Client: How can an antibody grip a surface that mixes hydrophobic side chains, charges and polar backbone? My target is coenzyme PQQ synthesis protein D (PqqD) from Actinoalloteichus.

The target sequence: MSAPETPAPSTSVALAKGVSSTPVVDGLTLLDERSGMIYHLNHTGFLALTALLDGGTEAATAALCARYATTAQDARDDVVHLLATLEARRLVIRA

The starting Fv: VH: QVQLVQSGAEVRKPGASTKVSCKASGYTFTNYAMHWVRQAPGQGLEWMGIIIVFIDATTYAQKLQGRVTMTRDTSTSTVYMELSSLRSEDTAVYYCARGIDPYVPAPDDIGYWGQGTLVTVSS VL: QSVLTQPSSVSGTPGQRVTISCSGSSSNIGDFIVNWYQQLPGTAPKLLIYGNSNRPSGVPDRFSGSKSGTSASLAISGLQSEDEADYYCAAADSSTLEAVFGGGTKLTVL

Consultant: Every structure and outcome here is computed, not measured. Numbering is sequential along each chain. HC and LC mark the antibody's heavy and light chains; unmarked residues are the target's. Each candidate faces the reference, the leading design at that point.

Client: Does LC Ile33 to Glu push predicted affinity up or down?

Consultant: Down. Isoleucine rests against Ala88 and Arg89; glutamate keeps only Ala88. HC Val104 picks up Arg89, but HC Asp108 loses its salt bridge to that arginine, which may explain the drop.

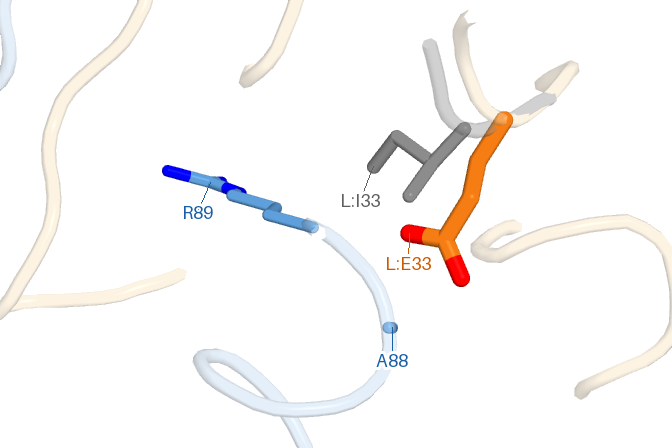
LC Ile33 to Glu beside Ala88 and Arg89, with the old side chain gray, the new one orange and target residues blue. In every panel, a dashed line is a polar contact in that particular model; a bond that most other predictions lack is treated as absent in the text.

Client: I need something at least as good as the reference. Does HC Tyr103 to Phe clear that bar?

Consultant: Yes, it is predicted to match it. The ring still lies against Thr44, Gly45, Asp78 and Leu82, so the lost hydroxyl's hydrogen bond to Asp78 seems dispensable. The reference stays.

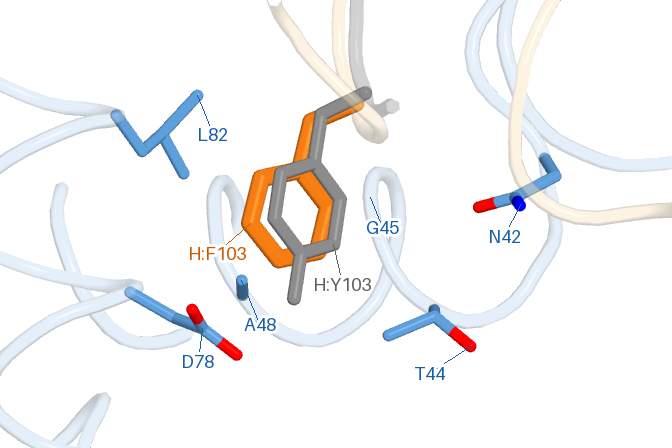
HC Tyr103 to Phe among Thr44, Gly45, Asp78 and Leu82.

Client: Is HC Asp108 to Ser with LC Leu97 to Gly bad news for binding?

Consultant: Yes, predicted binding suffers badly, and no reliable pose emerges. Serine lacks the charge that pairs with Arg89, and glycine lacks the side chain covering Gly36 and Met37. Either could be responsible.

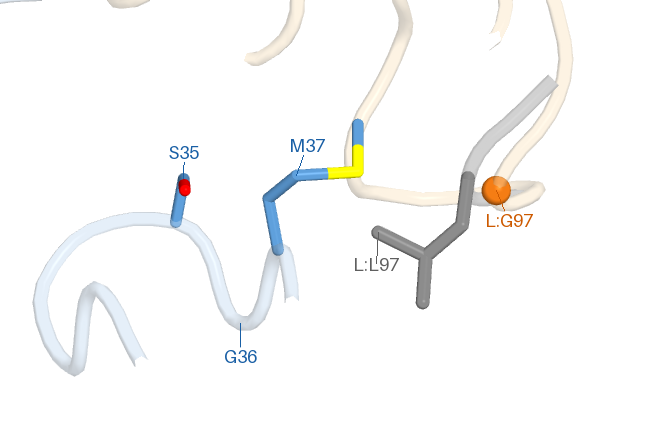
LC Leu97 to Gly near Ser35, Gly36 and Met37, overlaid on the reference pose.

Client: Which way does HC Tyr103 to Glu with LC Leu97 to Met move affinity?

Consultant: Far down in the prediction, again without a trustworthy pose. A carboxylate replacing the ring near Leu82 and Asp78 could face both burial and repulsion, though methionine may also fit Gly36 and Met37 poorly.

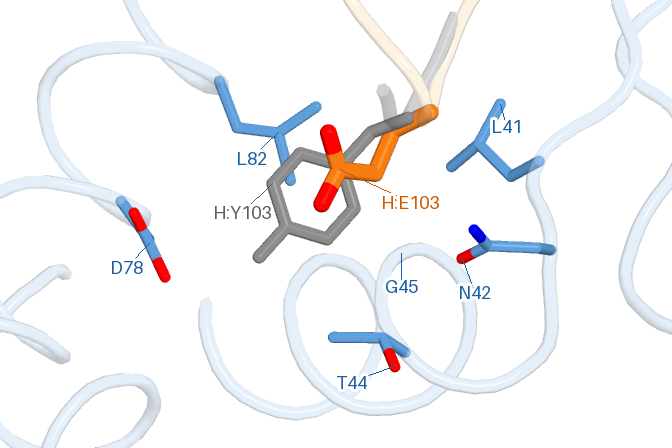
HC Tyr103 to Glu near Thr44, Gly45, Asp78 and Leu82.

Client: Does HC Pro105 to Gln hold its own against the reference?

Consultant: Yes, and it is predicted to surpass it by far. Proline leans on His40, whereas glutamine forms a backbone-to-backbone hydrogen bond with it, plausibly using the amide hydrogen that proline lacks. HC Asn31 and HC Tyr103 gain backbone hydrogen bonds with Asn42, and HC Asp101 bonds to His81. This becomes the reference.

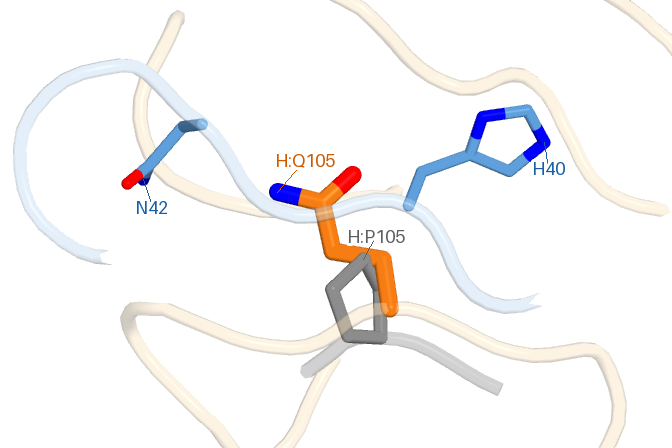
HC Pro105 to Gln beside His40 and Asn42.

Client: Frankly, does HC Phe54 to Met hurt?

Consultant: Yes, modelled binding suffers. In the new reference the ring touches Asp26. Methionine does too, but HC Asp101 loses its bond to His81. Perhaps the rigid ring seats the antibody better.

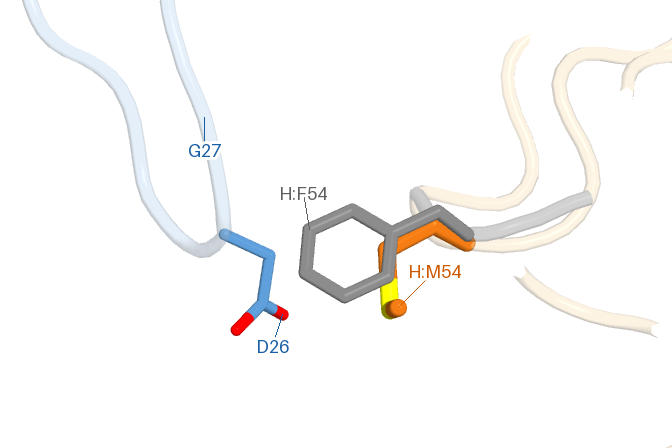
HC Phe54 to Met beside Asp26 and Gly27.

Client: I'd welcome your opinion on HC Val104 to Thr with LC Phe32 to Asp: up or down?

Consultant: Predicted affinity goes sharply down. Valine nestles against Tyr39, Leu41 and Thr85, while the more polar threonine only grazes its surroundings. Aspartate trades the ring's contacts with Ser35 and Met37 for a hydrogen bond to Tyr39 and a salt bridge to Arg89. HC Asp101 loses its bonds to His81 and Thr85. The new polar contacts apparently fail to repay these losses.

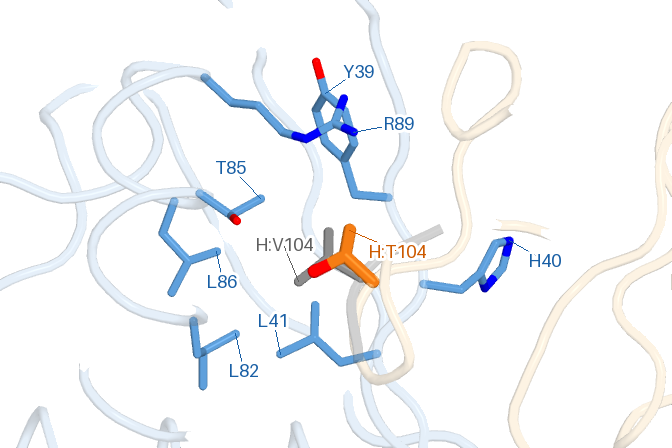
HC Val104 to Thr among Tyr39, Leu41, Thr85 and Arg89.

Client: Does HC Pro107 to Leu with LC Asp31 to Val meet the standard?

Consultant: Yes, it is predicted to draw level. Leucine retains proline's contact with Met37, while valine gives up aspartate's salt bridge to Arg90. That bridge may matter little, or other shifts may compensate. Neither substitution is kept.

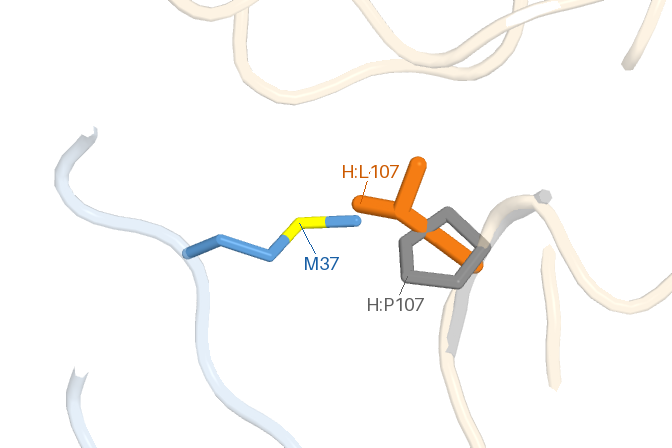
HC Pro107 to Leu against Met37.

Client: Is HC Phe54 to Lys trouble?

Consultant: Yes, computed binding weakens. Lysine touches Asp26, as the ring does, but forms no salt bridge, and HC Asn31 loses its bond to Asn42. Opposite charges nearby do not guarantee pairing.

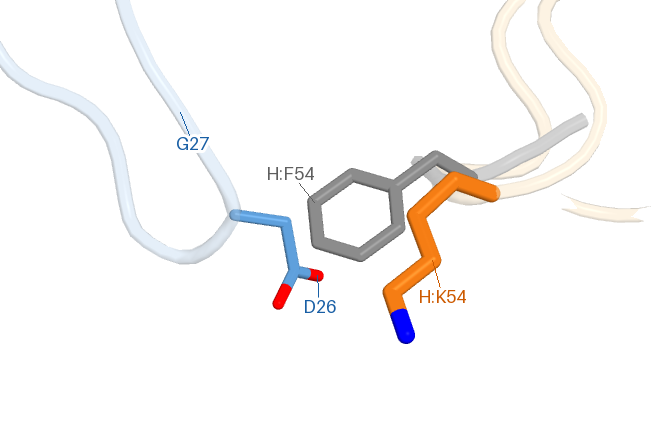
HC Phe54 to Lys beside Asp26 and Gly27.

Client: Does LC Ile33 to Thr raise or lower predicted affinity?

Consultant: Neither, it seems. Threonine keeps Ala88 and lets go of Arg89, suggesting that this position need not touch the arginine. The reference stands.

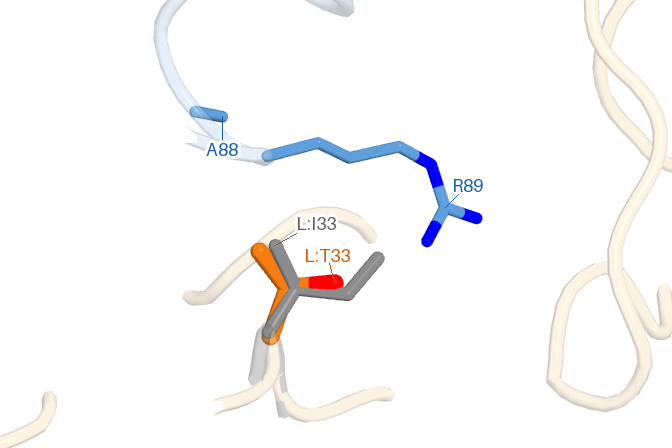
LC Ile33 to Thr beside Ala88 and Arg89.

Client: Is HC Val104 to Thr with HC Asp108 to Glu at least as good as the reference?

Consultant: No, it is predicted to fall far short. Glutamate preserves the Arg89 salt bridge. Threonine keeps Leu41 and hydrogen-bonds to Arg89, but leaves Tyr39 and Thr85, and bonds to Asn42 and His81 disappear. Both candidates with this threonine fare badly, which casts suspicion on it without isolating it.

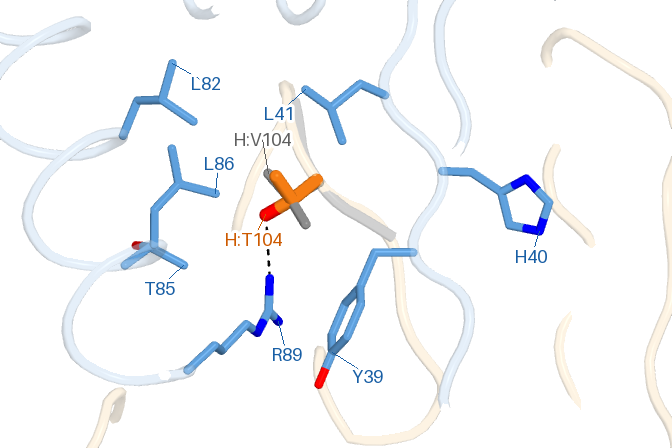
HC Val104 to Thr near Tyr39, Leu41, Thr85 and Arg89.

Client: Is HC Tyr103 to Trp with LC Ser94 to Gln bad news?

Consultant: No, the prediction is neutral. The larger ring also reaches Ala48 and Leu64, and glutamine keeps Ser35 while bonding to the Arg34 backbone. Hydrogen bonds to Asn42, Asp78 and His81 are lost, perhaps cancelling those gains. The reference is unchanged.

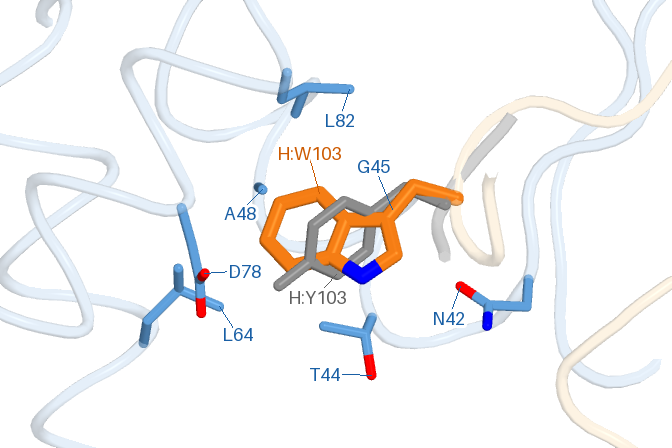
HC Tyr103 to Trp among Thr44, Ala48, Leu64, Asp78 and Leu82.

Client: Where does HC Ile52 to Ala with LC Ser94 to Asn send affinity?

Consultant: Down, as modelled. Isoleucine reaches His40, but the shorter alanine makes no lasting contact. Asparagine touches Ser35 just as serine does, so the lost bulk is the likelier cause, though unproven.

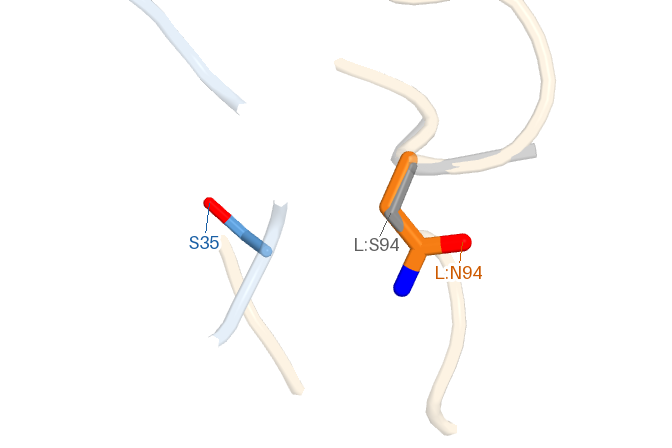
LC Ser94 to Asn beside Ser35.

Client: Does HC Phe54 to His with HC Ala106 to Asp clear the bar?

Consultant: No, it is predicted to fall short. Histidine keeps Asp26 and adds Asn42; aspartate keeps Tyr39 and adds a salt bridge to Arg89. Those contacts don't explain the decline, although burying polar groups can carry a cost.

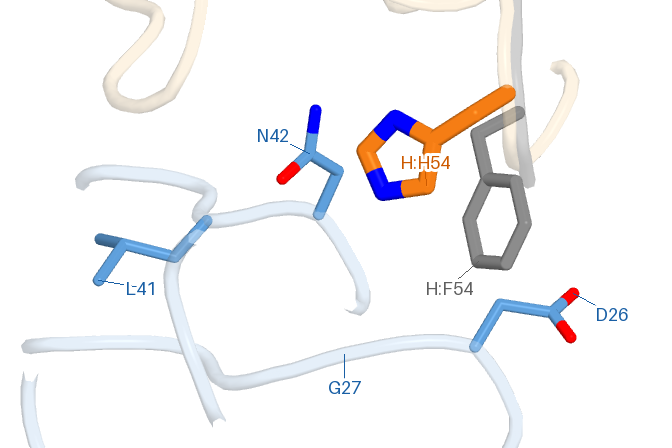
HC Phe54 to His near Asp26, Gly27, Leu41 and Asn42.

Client: Does binding suffer from HC Tyr103 to Phe with LC Ile33 to Glu?

Consultant: No, good news: predicted binding rises. Phenylalanine drops the Asp78 hydrogen bond but keeps the ring contacts and the Asn42 backbone bond. It also touches His81, as HC Pro102 now does. Glutamate leaves Arg89 and only brushes Ala88, and this time the HC Asp108 salt bridge survives. Singly, on the starting design, these substitutions are neutral and harmful respectively, so the gain may depend on their pairing or on HC Gln105. This becomes the reference.

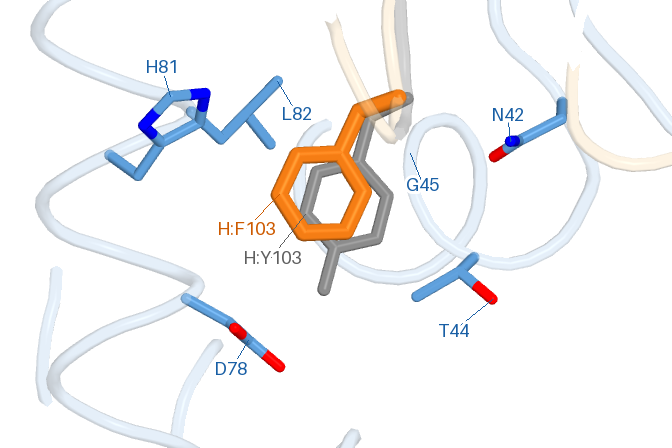
HC Tyr103 to Phe among Asn42, Thr44, Asp78, His81 and Leu82.

Client: Does HC Phe103 to Met with LC Phe32 to Ile push affinity up or down?

Consultant: Down, by prediction. Methionine holds most of the ring's contacts but loses His81, while isoleucine still touches Met37. Flat aromatic faces may fit better, though the two effects cannot be separated.

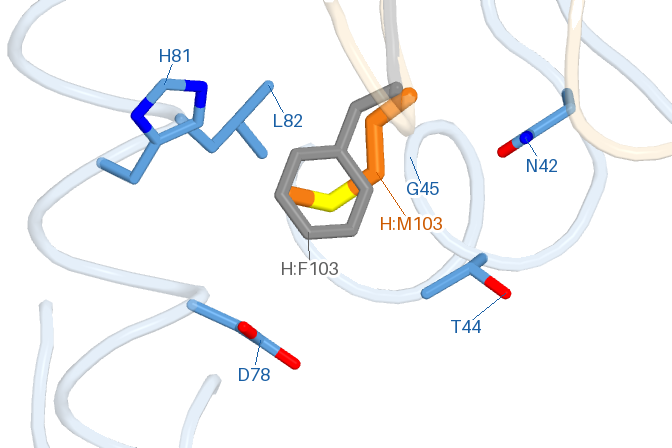
HC Phe103 to Met among Thr44, Asp78, His81 and Leu82.

Client: Which design comes out ahead overall?

Consultant: The one carrying HC Pro105 to Gln, HC Tyr103 to Phe and LC Ile33 to Glu. It is predicted to bind far better than the start, with a confidently modelled interface.

Its sequence: VH: QVQLVQSGAEVRKPGASTKVSCKASGYTFTNYAMHWVRQAPGQGLEWMGIIIVFIDATTYAQKLQGRVTMTRDTSTSTVYMELSSLRSEDTAVYYCARGIDPFVQAPDDIGYWGQGTLVTVSS VL: QSVLTQPSSVSGTPGQRVTISCSGSSSNIGDFEVNWYQQLPGTAPKLLIYGNSNRPSGVPDRFSGSKSGTSASLAISGLQSEDEADYYCAAADSSTLEAVFGGGTKLTVL

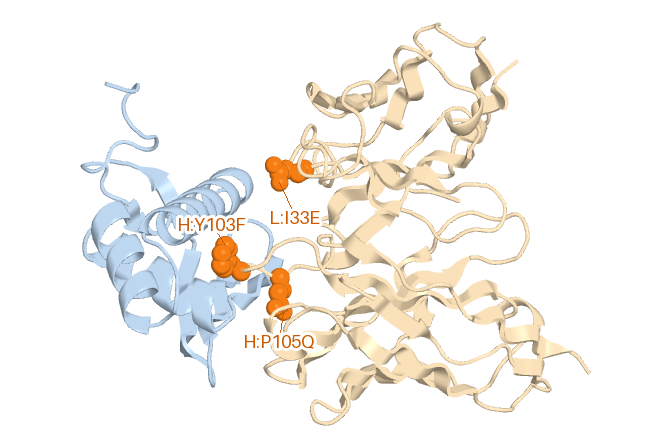
The whole final complex, with the target pale blue, the binder pale orange and side chains that differ from the start as orange spheres.

Client: So what does this target want from a binder?

Consultant: The predictions favor a heavy-chain CDR3 loop whose backbone bonds to His40 and Asn42, with glutamine rather than proline at HC 105. They favor an aromatic ring at HC 103, against the helices bearing Thr44 and Leu82, and phenylalanine at HC 54. On evidence from paired substitutions, they also favor valine at HC 104, hydrophobic bulk at HC 52, and keeping LC Leu97 and LC Phe32 over Met37. HC Asp101 bonding to His81 and Thr85, and HC Asp108 pairing with Arg89, complete the interface, while the effect of LC 33 depends on context.

They argue against making the hydrophobic core contacts polar, or giving up close packing for an extra salt bridge.